Substitutions in a minibinder against an Avibacterium muconolactone isomerase domain

The target, from a muconolactone isomerase domain-containing protein of Avibacterium: MSYFKLTRRLPIFSDVSLVIIDRIAKSEAQAKAYQQTRWRKAGEILTVAPMPERGFAVLIRGELGGFGKTWLYAVTQTEREAQKIAHHTAKAFPFLGVEIMPLNDMRLNSYFLTNETEGDK

The starting binder, 93 residues long: MKIVYKGKDFSLGIIKDTDEELVLAIIDKDGNELQITVTKEGKLSAKQINNKKPEVDFEELIKELKKLLKKEKSKETKKALRNLIIYFALVDN

A model of the two together, with the target as the first chain:
Amino acid sequence: MSYFKLTRRLPIFSDVSLVIIDRIAKSEAQAKAYQQTRWRKAGEILTVAPMPERGFAVLIRGELGGFGKTWLYAVTQTEREAQKIAHHTAKAFPFLGVEIMPLNDMRLNSYFLTNETEGDK
Amino acid sequence: MKIVYKGKDFSLGIIKDTDEELVLAIIDKDGNELQITVTKEGKLSAKQINNKKPEVDFEELIKELKKLLKKEKSKETKKALRNLIIYFALVDN
């Protein structure tokens, strides 16, 4: 069995795109329903891909000027993979905080799709 | 302050542009202001002037910041402006 990640590609410069994870779904049907209905700006691409049910999440966080937010950046099978991503991300974006946590951490529950999340604003 | 963009939702201005720093102001239609400092060493900081952060059209803000980026001569300031644009692209998502 696998989970499914909904990744959003954000084109920023002609030579730079940023990829984040909007949500994690426990079924492919739920992920595809989200993909078909979720709003996106021109040029953004939302894709569905399988992911492991166990592993690690890499979160990025910014607080500049009161516009603070946390984004799910990556999911990995192993902590070592997560550590490599976190290291490169911290170097590439020194203005962001980077945190690793297990995928079963309760702080990640808001990233998982439920029937209720499909009606959120 | 020199206003470099004035739109429906917000204005973008330059408060200060010296050898040491570039200071930008983002001001919404209600007068809520955020000041962003970009040092020539490439550091970013922000100061919220009012109790409420400005309401901003981030797509237009990013567009105008890209214009400033093209004009900027300092490599460190360009890197910091690129980072600021990346940050606001994330915020806008």

The site is largely hydrophobic. Target strands supply I12, F13, L18, I60, L64, F67 and W71, and an adjoining loop adds F93 through L96. The binder lays its second helix across this surface, flanked by its first helix, a loop and its own strands. All structures and outcomes here come from computation rather than measurement. Each candidate is built on the running best and compared with it.

Following I86W+Y87K, predicted binding to the target is reduced. Both positions lie in the second helix. W86 keeps the isoleucine's contacts and also reaches target V16 and L18. Y87 lay against target G62, L64, F67, F95 and L96, whereas K87 packs only against L64 and F95, though it still hydrogen-bonds to target backbone. Losing the ring may outweigh anything the tryptophan adds, and the starting design stays.

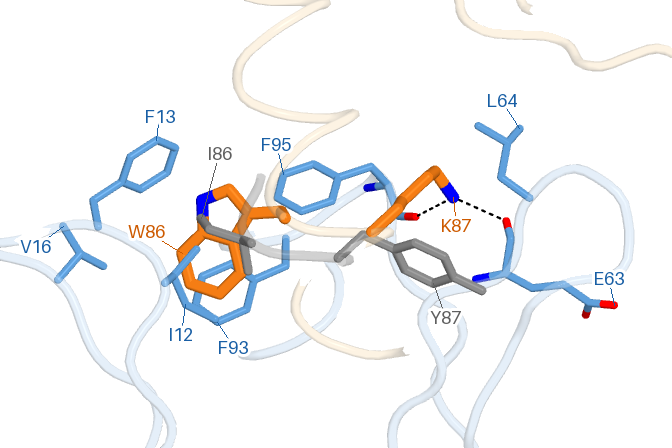
Binder substitutions I86W+Y87K near target I12, F13, V16, L64 and F95, with old side chains gray, new ones orange and target residues blue. In every panel, a dashed line is a polar contact in that particular model; the text counts only contacts that most of the models share.

I26L+N83F appears, in the model, to improve binding. Strand position 26 has no stable target contact with either residue. In the second helix, N83 touched only target F95, while F83 covers P94 as well, and binder I36 and F88 now meet target L64. An aromatic ring plausibly suits the nonpolar proline and phenylalanine better than an amide does, although its effect is not isolated. This candidate becomes the running best.

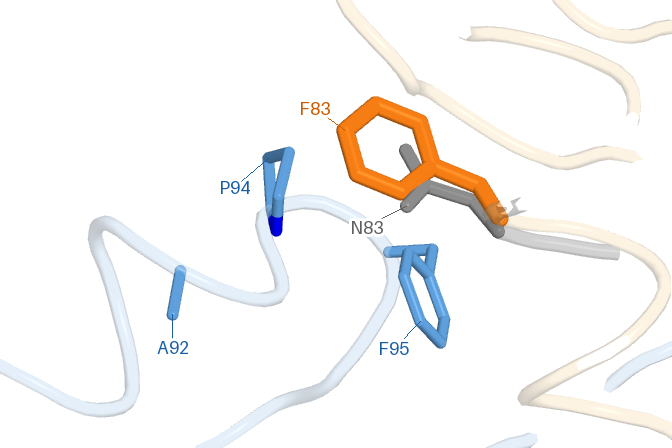
N83F beside target A92, P94 and F95.

Versus the running best, the E59D+I86G variant is predicted to be a much weaker binder. Position 59, in the first helix, gives up only a glancing contact with target K41. I86 sat among target I12, F13, F93 and F95, a cluster that glycine hardly reaches, and binder K66 and L69 also lose hold of the I12–F13 edge. Glycine probably leaves a cavity and may destabilize the helix.

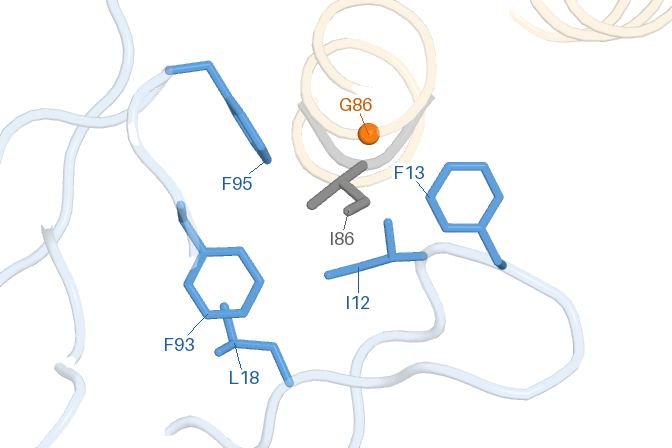
I86G among target I12, F13, L18, F93 and F95.

Bearing F83S+L90G, the binder is expected to bind less strongly. S83 retains target F95 but not P94. Further along the helix, L90 nestled against target L18, I60, W71 and L96, and glycine preserves only the backbone hydrogen bond to W71. Both substitutions remove nonpolar surface, the likely cause.

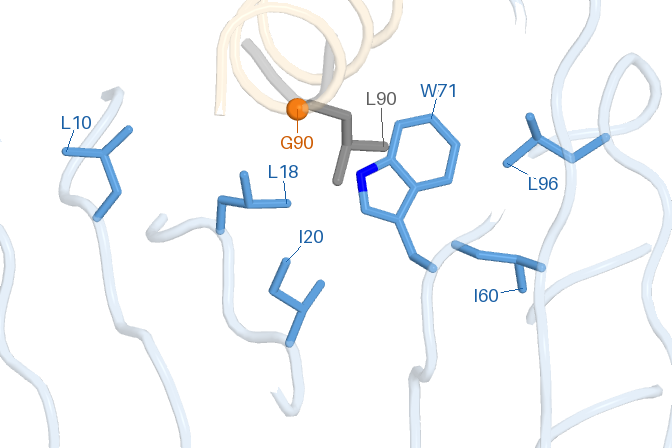
L90G facing target L18, I60, W71 and L96.

With I85M+Y87E in place, the modelled binder engages the target far less readily. M85 rests on target F13 just as the isoleucine did. E87 still hydrogen-bonds to target backbone, but loses the tyrosine's bond to F67 and its packing on F95. A carboxylate is costly to bury among hydrophobic groups, which makes position 87 the likelier source.

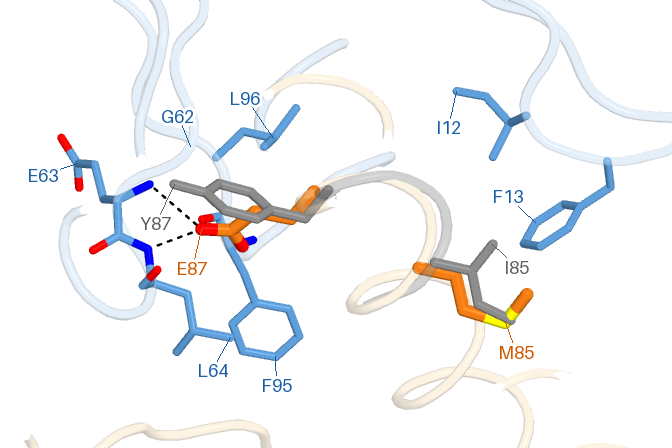
I85M+Y87E near target F13, E63, L64, F95 and L96.

After L44N+Y87R, computed binding is reduced. Strand residue L44 packed against target L64 and F95, while asparagine merely grazes L64. R87 keeps much of the tyrosine's packing but drops L96, and its hydrogen bonding shifts from the backbone of target L64 and F67 to that of F95. Binder D92 also loses its salt bridge to target K41. Both new side chains seem too polar for their surroundings.

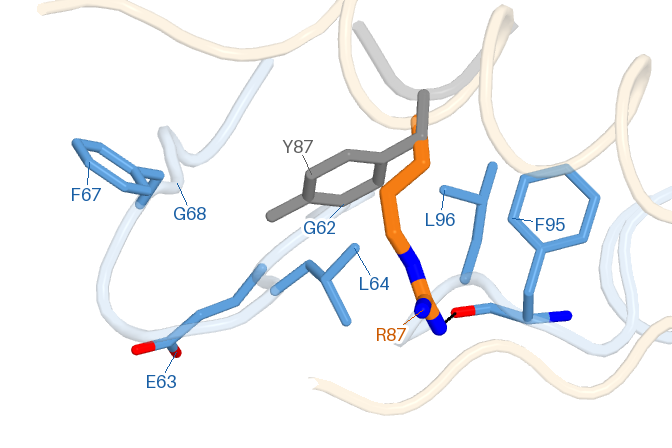
Y87R near target G62, L64, F67, F95 and L96.

E41V+L69M appears to have little effect on predicted binding. Binder loop position 41 only brushes target P94, before and after. In the first helix, M69 takes over the leucine's contact with target F13, suggesting that a flexible aliphatic chain of similar size serves equally well. The running best is unchanged.

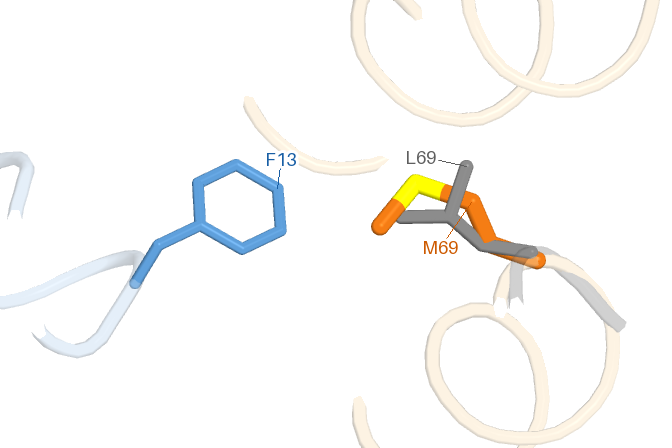
L69M beside target F13.

Against the running best, the S45I+K53F variant is predicted to be about as good a binder. Strand position 45 remains at the fringe of target L64. In the binder's loop, F53 lies against target G66 and F67, as the lysine did, so the charge there seems dispensable. Binder F88 gains contact with F67, to no evident benefit, and neither substitution is kept.

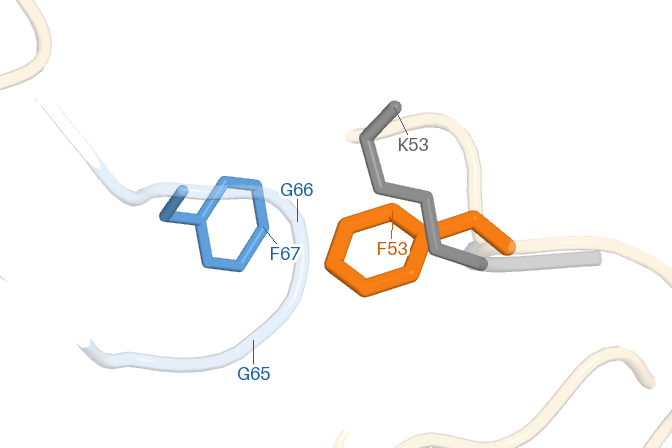
K53F beside target G65, G66 and F67.

Bearing K53R+F83Y, the binder is expected to bind with essentially unchanged strength. R53 hydrogen-bonds to the backbone of target G66 and still packs on F67. Y83 covers target P94 and F95 like the phenylalanine, so the added hydroxyl seems tolerated. The salt bridge from binder D92 to target K41 disappears without an obvious net cost. This pair is also set aside.

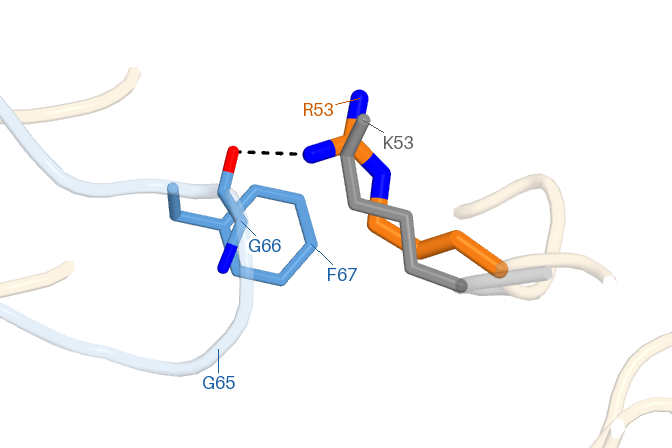
K53R beside target G65, G66 and F67.

With F58Y+L69F, the binder is now predicted to bind less readily. Both residues are in the first helix, where F58 touched target F67 and L69 touched target F13. Neither replacement keeps a stable target contact, and binder I86 also slips off F13. The bulkier side chains may disturb how this helix sits.

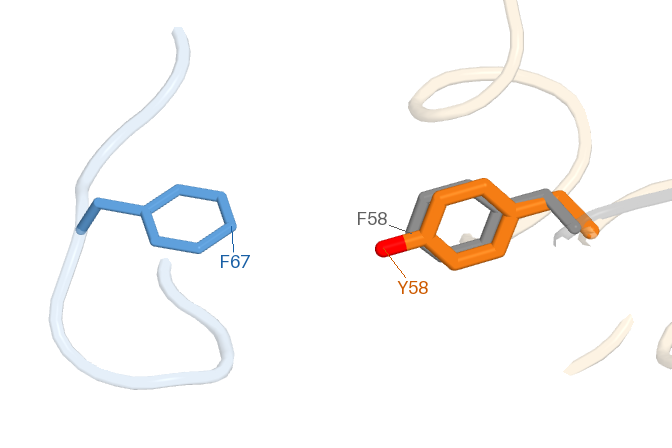
F58Y near target F67.

Following K53M+F83W, modelled binding is about the same, and the running best stands. M53 reproduces the lysine's contacts with target G66 and F67, and W83 those of the phenylalanine with target P94 and F95. Position 53 appears permissive, while a larger ring at 83 finds no further partners.

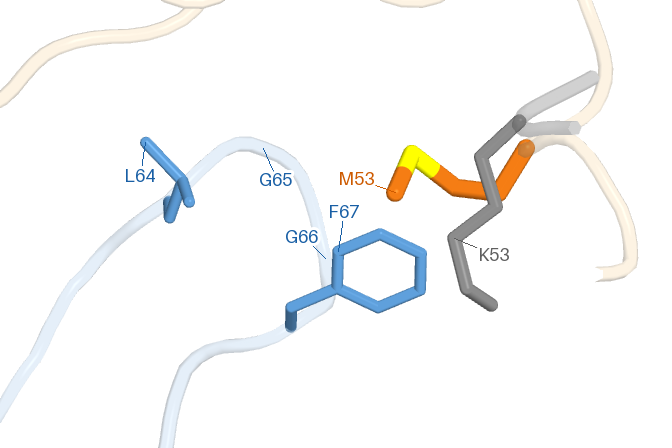
K53M near target L64, G65, G66 and F67.

K43I+L44K appears to impair predicted binding. These strand neighbours in effect exchange chemistry. Lysine 43 only skimmed target P94, and I43 now packs on F95, but K44 abandons the leucine's contacts with target L64 and F95. Binder I36, I86 and L90 lose packing too. A hydrophobic residue at 43 apparently cannot make up for a charge at 44.

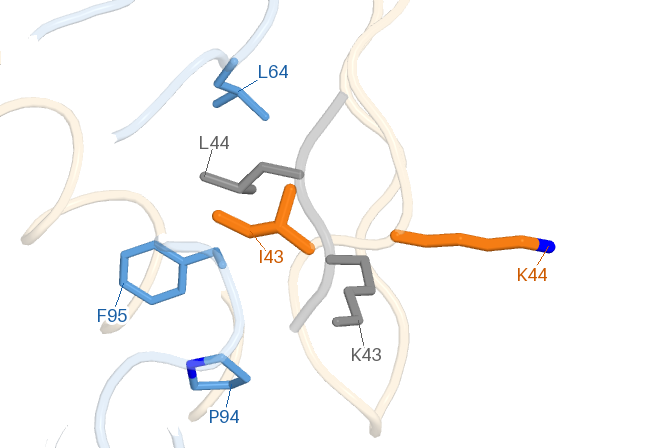
K43I+L44K near target L64, P94 and F95.

Versus the running best, the I85Y+Y87N variant is computed to be by far the weaker binder. Y85 keeps the contact with target F13 and adds a hydrogen bond to the backbone of I12. N87, however, touches only target F95 and makes none of the tyrosine's hydrogen bonds. Asparagine is probably too short to span the space the ring filled.

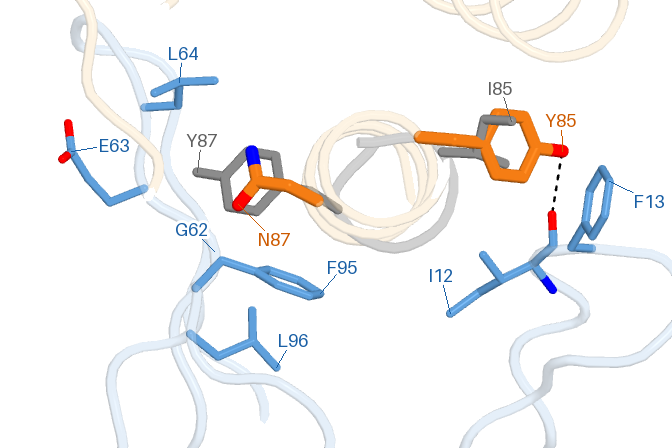
I85Y+Y87N near target I12, F13, L64, F95 and L96.

Bearing I36V+L44V, the binder is predicted to hold the target less strongly. Each substitution shortens a strand side chain by one carbon. V36 loses the isoleucine's contact with target L64, and V44 keeps L64 but loses F95. Since both remain hydrophobic, reach seems to matter here as well as chemistry.

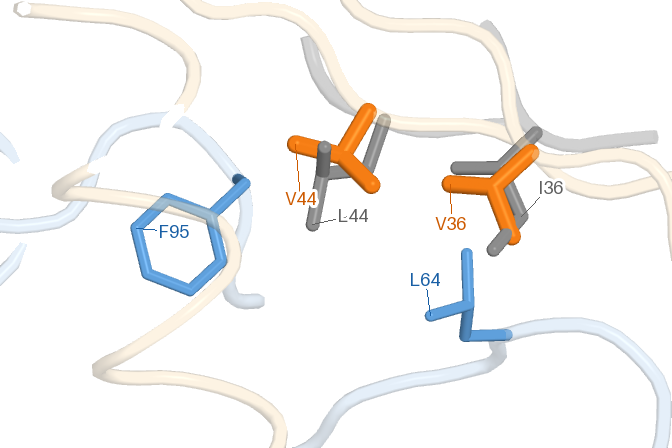
I36V+L44V facing target L64 and F95.

With A46G+Q48K, the binder is now expected to bind more readily. On the same strand as L44, A46 packed against target L64, whereas glycine only lightly touches L64 and G65. K48 settles against target G65, which the glutamine hardly reached. Removing the methyl group may let the strand fit this glycine-rich turn better, but the contacts do not clearly explain the gain. Both substitutions join the running best.

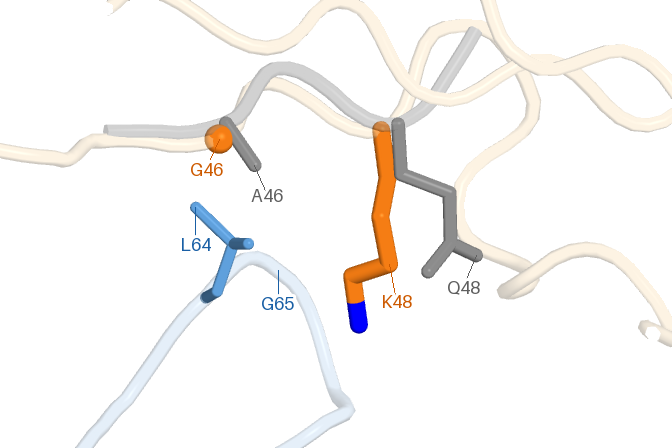
A46G+Q48K beside target L64 and G65.

After K66R+L90M, predicted binding is reduced. In the first helix, R66 keeps the lysine's hydrogen bond to the backbone of target I12 but no longer packs on F13. M90 has the same partners as the leucine, target L18, I60, W71 and L96. The cost could lie in the lost F13 contact or in methionine's greater flexibility, and this pair cannot separate them.

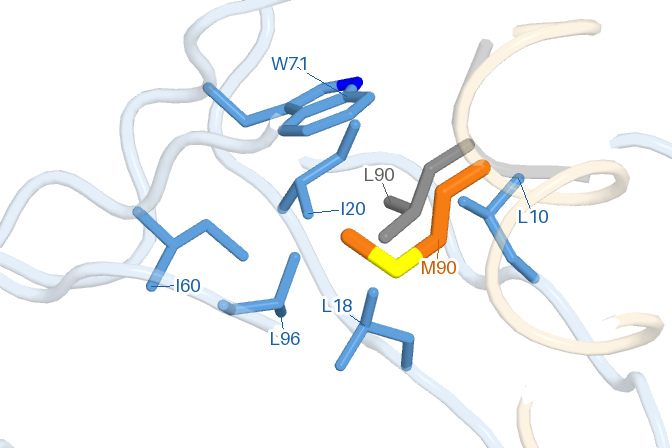
L90M facing target L18, I60, W71 and L96.

G42Y+G46Y appears, in the model, to impair binding severely. Strand residue G42 made a backbone-to-backbone hydrogen bond with target F95, but Y42 loses it and only grazes P94 and F95. Y46 packs on target L64 and G65, while binder K48 loses G65. The rings probably hold the strand away from a surface it needs to approach closely.

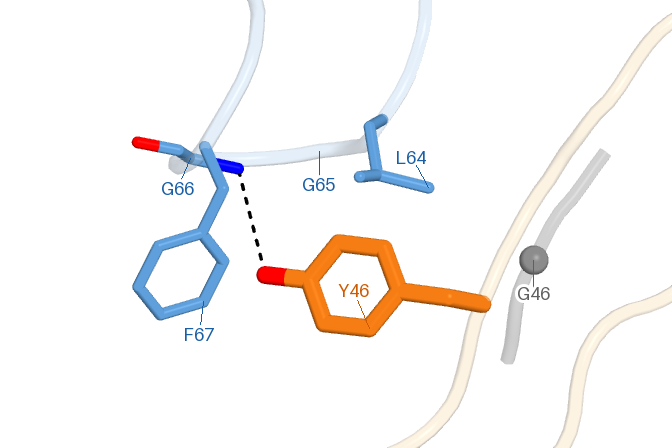
G46Y near target L64, G65, G66 and F67.

Compared with the running best, the L69A+Y87E variant is predicted to be a much weaker binder. A69 falls short of target F13, on which the leucine rested. E87 hydrogen-bonds to the backbone of target E63 and L64, but gives up the tyrosine's bonds to G62 and F67 and its packing on L96. As with the earlier glutamate, backbone hydrogen bonds seem unable to replace the aromatic ring.

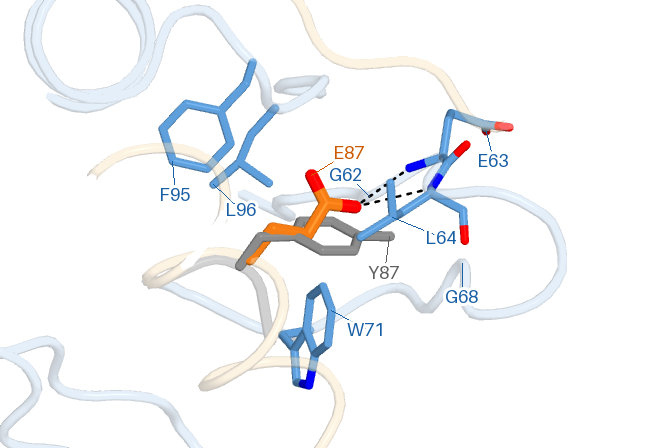
Y87E near target G62, E63, L64, F95 and L96.

Bearing E76K+V91L, the binder is expected to bind more strongly. Both positions belong to the second helix. Residue 76 has no stable target contact with either charge, though a longer-range effect is possible. V91 touched only target W71, while L91 also reaches F67 and G68, plausibly filling spare room beside the aromatic rings. The pair is carried forward.

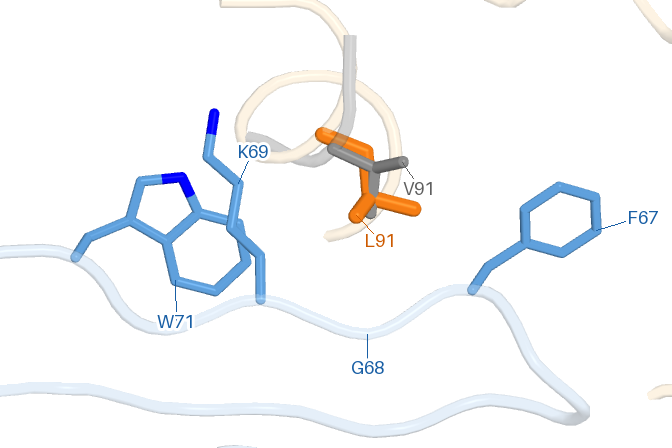
V91L beside target F67, G68, K69 and W71.

The best design overall combines I26L+N83F, A46G+Q48K and E76K+V91L. It is predicted to bind far better than the start, and its interface is modelled with confidence.

Its sequence: MKIVYKGKDFSLGIIKDTDEELVLALIDKDGNELQITVTKEGKLSGKKINNKKPEVDFEELIKELKKLLKKEKSKKTKKALRFLIIYFALLDN

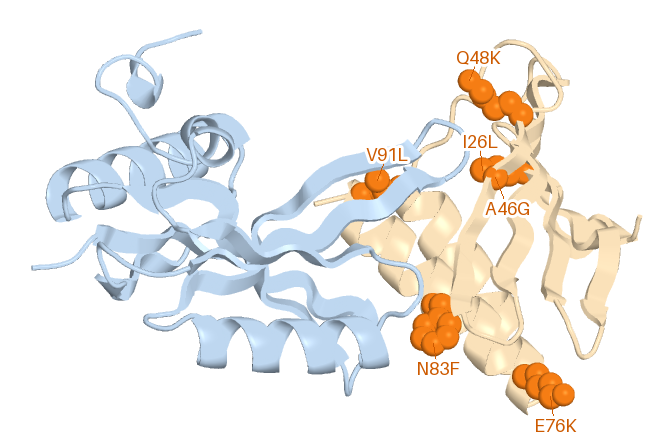
The final complex, with the target pale blue, the binder pale orange and side chains that differ from the start as orange spheres.

Because the substitutions came in pairs, preferences at single positions remain inferences. The predictions favor a binder whose second helix carries the interface with well-fitted hydrophobic side chains: an aromatic at 83 over target P94 and F95, isoleucine at 86 among I12, F13, F93 and F95, leucine at 90 against L18, I60 and W71, and leucine at 91 beside F67. At its centre is binder Y87, which combines broad packing with hydrogen bonds to target backbone; every candidate that replaces it fares worse.

Around that helix, the predictions favor binder I36 and L44 against target L64 and F95, F58 against F67, and K66 with leucine or methionine at 69 against F13. They also favor glycine at binder 42 and 46, where the strand runs close to the target, with lysine at 48, while position 53 accepts varied side chains. The changes to avoid are charged or small polar residues at 44 and 87, glycine at 86 and 90, shorter side chains at 36, 44 and 69, and bulky rings at 42, 46 and 69.